Designing an antibody against a Paenibacillus spore coat protein

The target is a spore coat protein from Paenibacillus, or possibly one domain of it.

Target sequence: MSDANQNSNEQSDFTKSNEDATQPVHLTQGEINALQKAILFLKFECEETESLLYSGSPLLNSVLEKVRDVSAFGEYAKELHSRPNEHAERFMRTKLERSYAEEIAPRERTEDQKIDILTSCMYPYPVK

The site is a stretch of helices and loops from V70 to E86, together with Q29. The binder is an antibody Fv, numbered sequentially along each chain.

Starting design: VH: QVQLTESGPGLVAPSQSLSITCTVSGFSFTKSMMHWVRQPPGKGLEWLVVIDKNGYAAYNSALKSRLSISKDNSKSQVFLKMNSLQTDDTAMYYCARLGSKDYWGQGTTLTVSS VL: DIELTQSPATLSVTPGDSVSLSCRASQSINDFLHWYQQKSHESPRLLIKYASTLESGIPSRFSGSGSGTDFTLSINSVETEDFGMYFCQQSLNVLATFGGGTKLEIK

In silico complex, binder last:
Amino acid sequence: MSDANQNSNEQSDFTKSNEDATQPVHLTQGEINALQKAILFLKFECEETESLLYSGSPLLNSVLEKVRDVSAFGEYAKELHSRPNEHAERFMRTKLERSYAEEIAPRERTEDQKIDILTSCMYPYPVK
Amino acid sequence: QVQLTESGPGLVAPSQSLSITCTVSGFSFTKSMMHWVRQPPGKGLEWLVVIDKNGYAAYNSALKSRLSISKDNSKSQVFLKMNSLQTDDTAMYYCARLGSKDYWGQGTTLTVSS
Amino acid sequence: DIELTQSPATLSVTPGDSVSLSCRASQSINDFLHWYQQKSHESPRLLIKYASTLESGIPSRFSGSGSGTDFTLSINSVETEDFGMYFCQQSLNVLATFGGGTKLEIK
Repeated sequence: MSDANQNSNEQSDFTKSNEDATQPVHLTQGEINALQKAILFLKFECEETESLLYSGSPLLNSVLEKVRDVSAFGEYAKELHSRPNEHAERFMRTKLERSYAEEIAPRERTEDQKIDILTSCMYPYPVK
Repeated sequence: QVQLTESGPGLVAPSQSLSITCTVSGFSFTKSMMHWVRQPPGKGLEWLVVIDKNGYAAYNSALKSRLSISKDNSKSQVFLKMNSLQTDDTAMYYCARLGSKDYWGQGTTLTVSS
Repeated sequence: DIELTQSPATLSVTPGDSVSLSCRASQSINDFLHWYQQKSHESPRLLIKYASTLESGIPSRFSGSGSGTDFTLSINSVETEDFGMYFCQQSLNVLATFGGGTKLEIK
């Protein structure tokens, strides 16, 4: 009996539980830091507009929130994130403007829709 | 209603070790970062160390080899230990919660003298 | 390490004067700069947080300004209760560095 049957069951359970249930994982502080740095790099250091697929992800924003709660000095990080970050906001606004200009079939967006997109991309920082 | 109370030995001989306790009430101790700050007589404030809710610590680099911090959540207490005391360690020692809700103890005096 | 340099070391004034105290950071700390007052035989008391936000219960004659590396605490019309030490403190990192302090004393 191969592992194919077990892998199929695991993929089915993973897909079903990915929306409604949590799965416990054990991460070191180093792994938590690496994950945070990777996501923040995609948001605020990566200039490629393709990174916006991840920058506005509610799921990745949820990951950032959860790992911060258990991080070394996570409460201190919450304090830092509560303040506007002008450099990060300028970077994100520029990246979003480039992305909108690159659209083959430009969409009309209300100002509220643009603000919502920016807000999701800017997490963990507030939008000024 | 918030109260931070430092308790220590008062007088210690040079080369000995210090242990100071801060007892906290009136806020969620288990979720708070706690700081130690000292002030030599007639001088300014010198930050020493912080401990987060999970027990991770960061230290003043000049004093790191002589300092340690720990906490006991069940007693709402944070502890400062300092080794190899010298006369210039004579100071008022404060525990504090810094940040959005800023609280300081009244301090406890340590005198290092032979 | 982030260093905070306060000036002047001592400021002698008459009640009713308006004064400014300076704090300079060795690198940009954005607005993560806080001001404390310490009267004789008392613990420090927070006056201003995030460079310019007045702490609850602090008189409006106190104000703060600046960002980046240069910060100012202003006292409009000094009162006799304002004499004492003033410290700036940074919170850009967990190493809560304090400045050397400015003594505000009666002329």

At the outset, heavy-chain M33, V50, D52 and A58 gather around target F73, the light-chain CDR3 loop holds Y76, and the other light-chain loops meet E79, L80 and R83. Every structure and binding effect here is predicted by computation, not measured. Each round alters the baseline, the best design so far.

1. Q: What do heavy-chain Y56H and A58F do alongside light-chain N93S? A: They bring a large predicted loss. Y56 lies against target A72, A58 against F73, and the N93 backbone hydrogen-bonds to Y76. The variant has no reliable placement, so crowding by phenylalanine is only a guess.

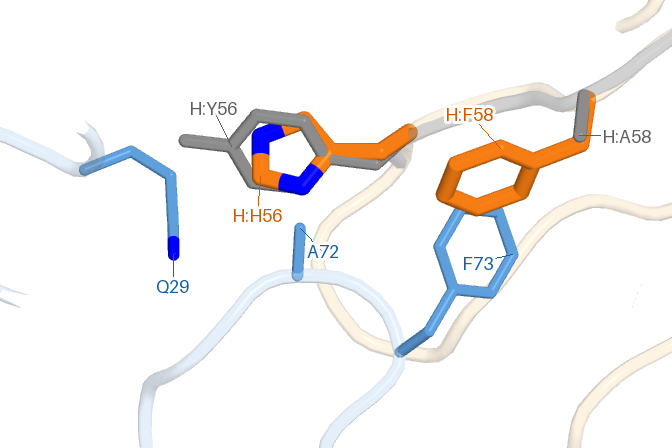
Heavy-chain Y56H and A58F overlaid on the earlier pose, with old side chains gray, new ones orange and target Q29, A72 and F73 blue. Each close-up shows one of several predicted models, with close polar atoms joined by dashes; some don't hold up in repeat predictions, and the text doesn't count them.

2. Q: How does heavy-chain K31V fare? A: It is predicted to be neutral. Lysine and valine both merely graze target E75, suggesting a peripheral position. Elsewhere, the heavy-chain S100 backbone gains a hydrogen bond to E79, but the baseline stays.

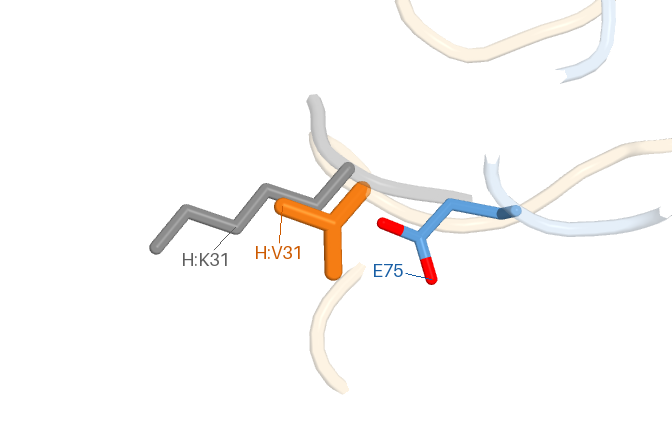
Heavy-chain K31V beside target E75.

3. Q: What about light-chain Y50E? A: It comes out behind in the prediction. Tyrosine hydrogen-bonds to target E79 and rests against E79 and R83. The variant's pose is uncertain, but glutamate plausibly suffers from losing the ring and bringing negative charge near E79.

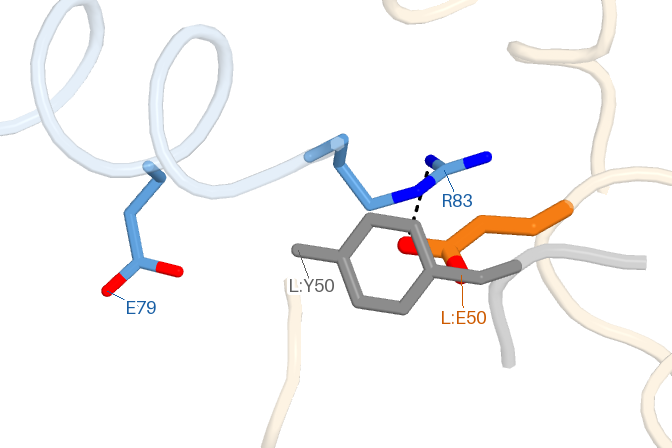
Light-chain Y50E with target E79 and R83.

4. Q: And light-chain Y50R with V94S? A: This is a much poorer predicted binder, with no dependable pose. Arginine might suit target E79 yet repel R83, while serine gives up valine's nonpolar surface against F73 and Y76. Either could be responsible.

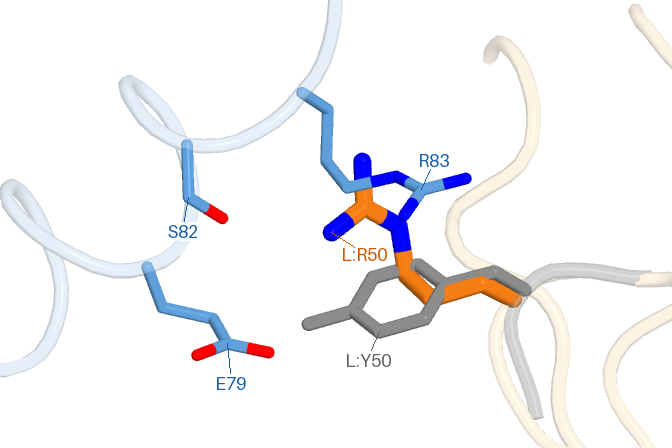
Light-chain Y50R overlaid on the earlier pose, with target E79, S82 and R83.

5. Q: What follows from heavy-chain N54Q? A: A predicted gain, and a new baseline. Asparagine only brushes target V70 and S71, whereas glutamine hydrogen-bonds to their backbones and leans on V70. The extra methylene apparently brings the amide within reach.

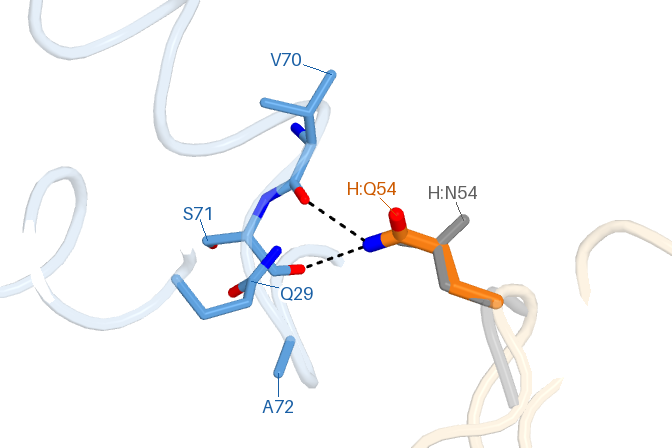
Heavy-chain N54Q with target Q29, V70, S71 and A72.

6. Q: How do heavy-chain A58M and G99D fare together? A: The prediction is about level, and the baseline stays. Flexible methionine touches target F73 as alanine does, and aspartate, like glycine, hardly reaches E79.

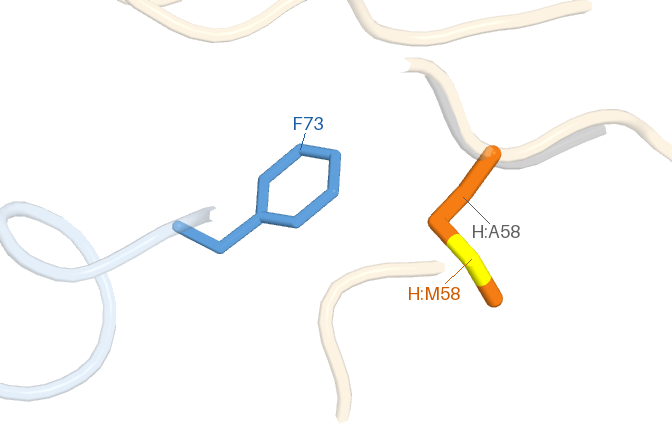
Heavy-chain A58M beside target F73.

7. Q: What of heavy-chain S100D with light-chain D31S and L92P? A: The combination is predicted to be deleterious. D100 puts negative charge near target E79, S31 drops the salt bridge to R83, and P92 loses the backbone hydrogen bond to Y76. Their shares cannot be separated.

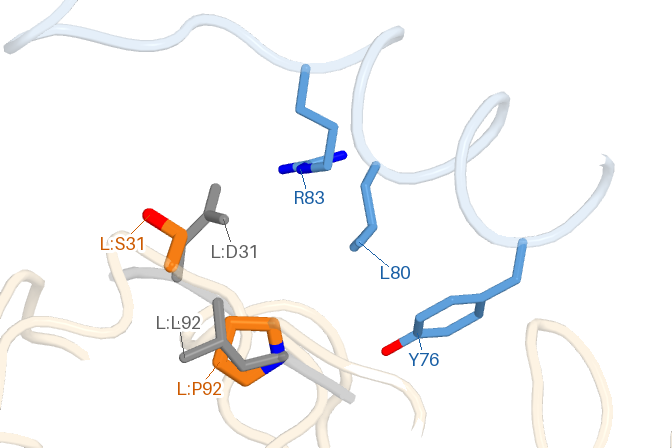
Light-chain L92P and D31S with target Y76, L80 and R83.

8. Q: What does light-chain L92G do alone? A: It comes out ahead in the prediction and is carried forward. Both residues hydrogen-bond to target Y76 through the backbone, so contacts do not explain the difference. Glycine may let the loop settle more easily.

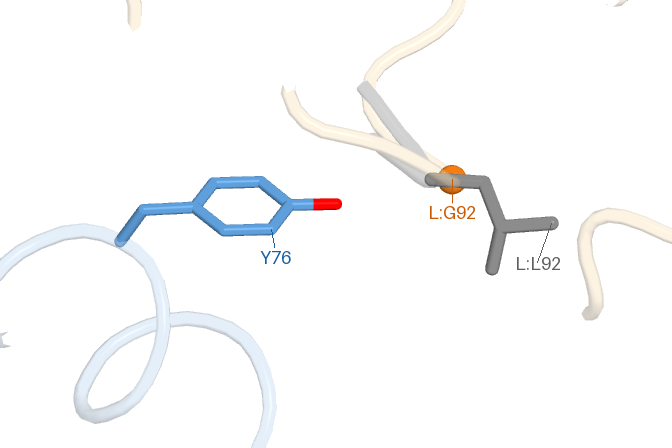
Light-chain L92G beside target Y76.

9. Q: What happens with heavy-chain D52F and light-chain S91V? A: The variant falls far behind in the prediction and cannot be placed reliably. D52 sits near target E75, a like charge, but hydrogen-bonds to the F73 backbone, which a phenylalanine side chain cannot do. Branched valine might also disturb the S91 backbone's bond to Y76.

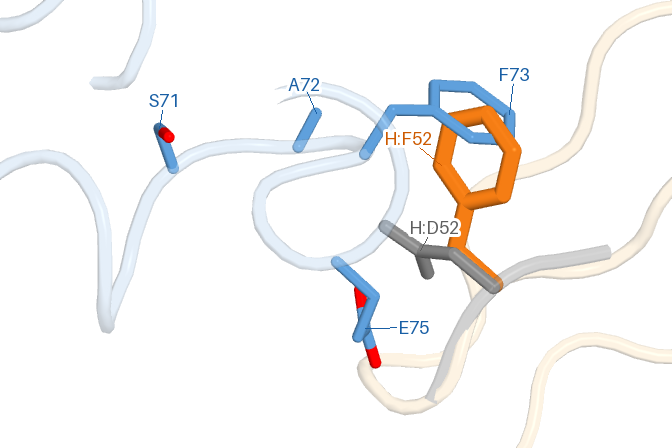
Heavy-chain D52F overlaid on the earlier pose, with target S71, A72, F73 and E75.

10. Q: How about heavy-chain G99R with light-chain F32H and T53E? A: This is a better predicted binder and becomes the baseline. R99 forms a salt bridge with target E79, which glycine scarcely touches. E53 forms one with R83, where threonine has no lasting contact. H32 keeps phenylalanine's packing on L80 and R83. Charge pairing is a likely reason, though no substitution is isolated.

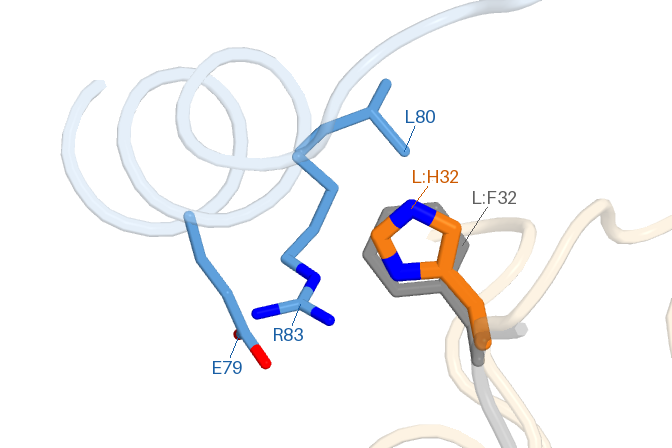
Light-chain F32H with target E79, L80 and R83.

11. Q: What is the effect of heavy-chain D52L? A: A predicted loss. Leucine contacts target F73 and E75 but lacks the hydrogen bond to the F73 backbone. Heavy-chain M33 and V50 also lose F73, and Q54 loses its bond to V70. Aspartate therefore seems to position its neighbours too.

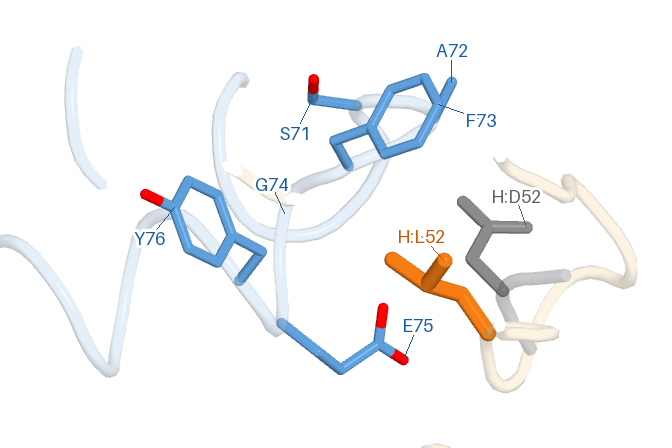
Heavy-chain D52L with target residues S71 through Y76.

12. Q: Where do heavy-chain A58W and light-chain N30S leave the design? A: Far behind in the prediction, without a trustworthy pose. N30 only skims target N85, whereas A58 lies against F73, so tryptophan's bulk is the likelier, though unproven, cause.

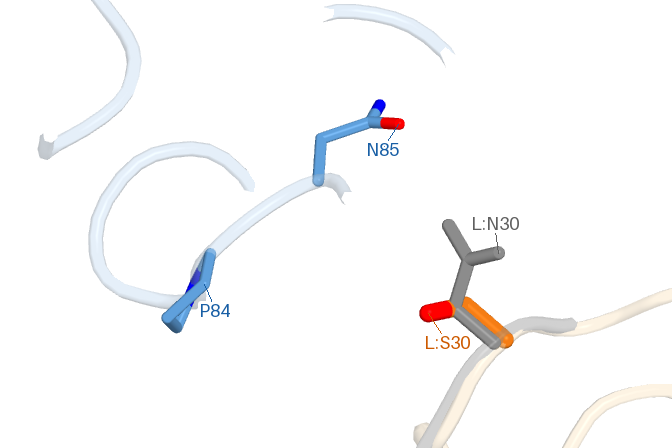
Light-chain N30S overlaid on the earlier pose, with target P84 and N85.

13. Q: What comes of heavy-chain Y56W with light-chain Y50E? A: A large predicted loss. W56 keeps target Q29 and A72 but loses F73. E50 gains a salt bridge to R83, yet trades tyrosine's hydrogen bond to E79 for a like-charge approach. Together with round 3, this suggests that position 50 must suit both charged neighbours.

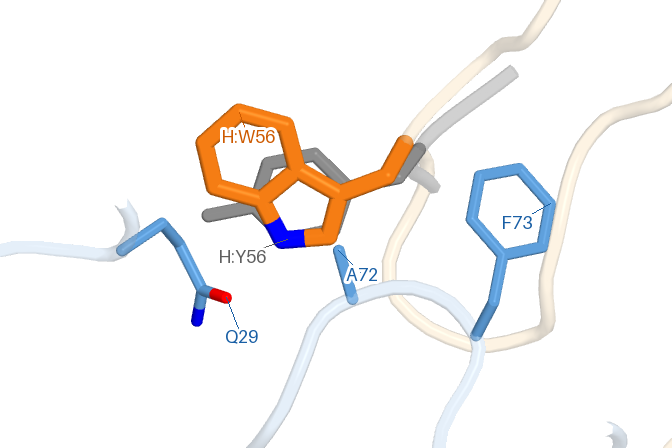
Heavy-chain Y56W with target Q29, A72 and F73.

14. Q: How do heavy-chain K53N and light-chain D31L fare? A: They are predicted to be beneficial, and both are kept. K53's salt bridge to target E75 and D31's to R83 give way to glancing contacts, while light-chain H32 gains a hydrogen bond to the L80 backbone. The contacts do not fully explain this, though exposed salt bridges often contribute little.

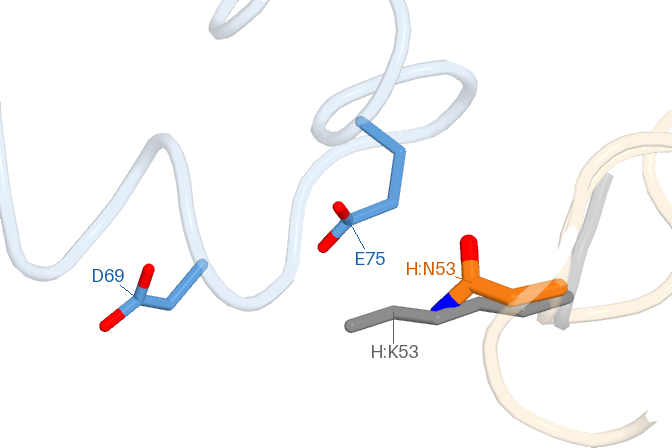
Heavy-chain K53N with target D69 and E75.

15. Q: What about heavy-chain D52E and A58D? A: The result is a much poorer predicted binder, with an uncertain pose. Glutamate keeps the charge but may be too long for D52's bond to the target F73 backbone. Aspartate at 58 would put charge against that nonpolar ring.

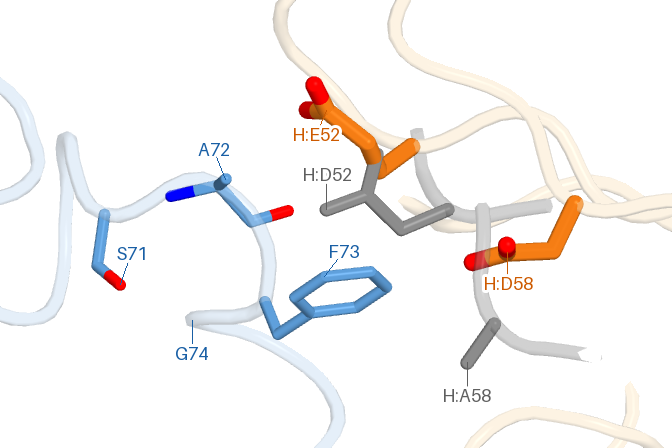
Heavy-chain D52E and A58D with target S71, A72, F73 and G74.

16. Q: What do heavy-chain Q54N, Y56E and R99P do? A: They come out behind in the prediction. N54 loses the hydrogen bonds to target V70 and S71, reversing round 5. E56 keeps A72 and F73 but loses Q29, and P99 gives up the E79 salt bridge. Light-chain H32 and Y50 also lose packing on R83 and E79, respectively. The cost may well be shared.

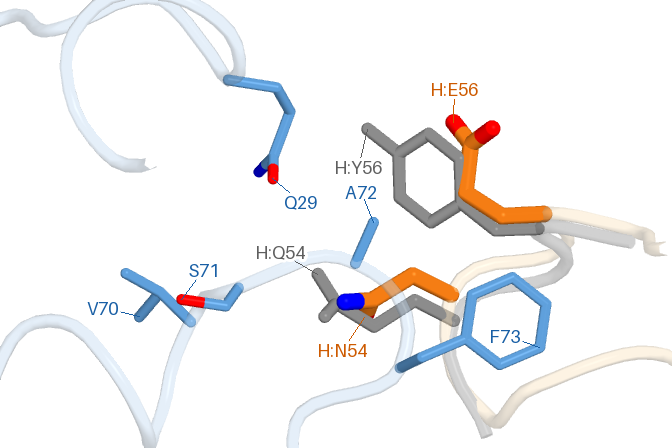
Heavy-chain Y56E and Q54N with target Q29, V70, S71, A72 and F73.

17. Q: What of heavy-chain N53T and R99S with light-chain G92L? A: They are predicted to be strongly deleterious. T53, like asparagine, grazes target E75, but S99 loses the E79 salt bridge and L92 the backbone bond to Y76. New hydrogen bonds from heavy-chain Y56 to Q29 and S100 to E79 apparently cannot offset these and other lost contacts.

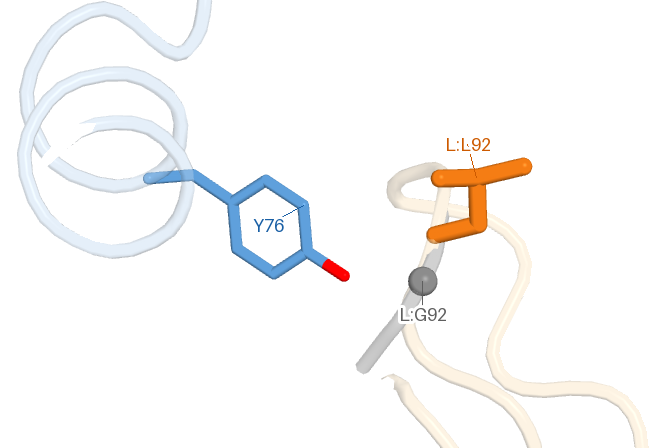
Light-chain G92L beside target Y76.

The best design comes from round 14 and is a far better predicted binder than the start, with a confidently modelled interface. It carries heavy-chain K53N, N54Q and G99R, and light-chain D31L, F32H, T53E and L92G.

Final design: VH: QVQLTESGPGLVAPSQSLSITCTVSGFSFTKSMMHWVRQPPGKGLEWLVVIDNQGYAAYNSALKSRLSISKDNSKSQVFLKMNSLQTDDTAMYYCARLRSKDYWGQGTTLTVSS VL: DIELTQSPATLSVTPGDSVSLSCRASQSINLHLHWYQQKSHESPRLLIKYASELESGIPSRFSGSGSGTDFTLSINSVETEDFGMYFCQQSGNVLATFGGGTKLEIK

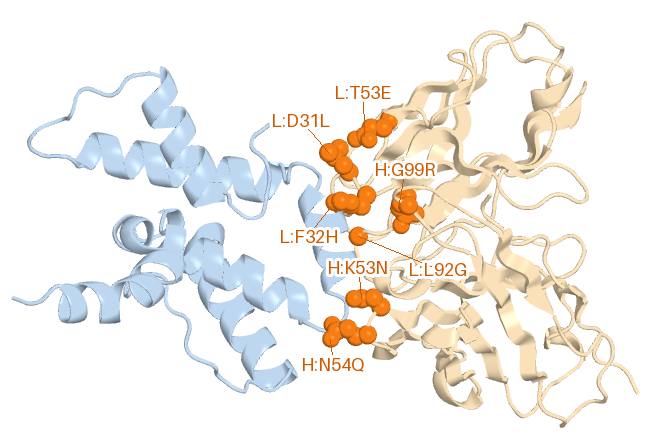
The final complex, with the target pale blue, the binder pale orange and side chains that differ from the start as orange spheres.

What does this target want? Around its F73, the predictions favor nonpolar packing from heavy-chain M33, V50, Y56 and A58 and light-chain V94. For the backbone of the adjoining loop, they favor polar groups of suitable length: aspartate at heavy-chain 52 and glutamine at 54. Target Y76 is held by the backbone of light-chain 91 to 93, with glycine preferred at 92.

At target E79 and R83, the predictions favor light-chain Y50 touching both. They also favor heavy-chain R99 and light-chain E53 as opposite charges, with light-chain H32 against L80, although these three are supported only as a group. Salt bridges from heavy-chain 53 and light-chain 31 appear dispensable.

The predictions argue against replacing heavy-chain D52 or putting a charge at light-chain 50. Less certainly, since the evidence comes from combined substitutions, they also discourage aromatic or acidic side chains at heavy-chain 58 and proline at light-chain 92.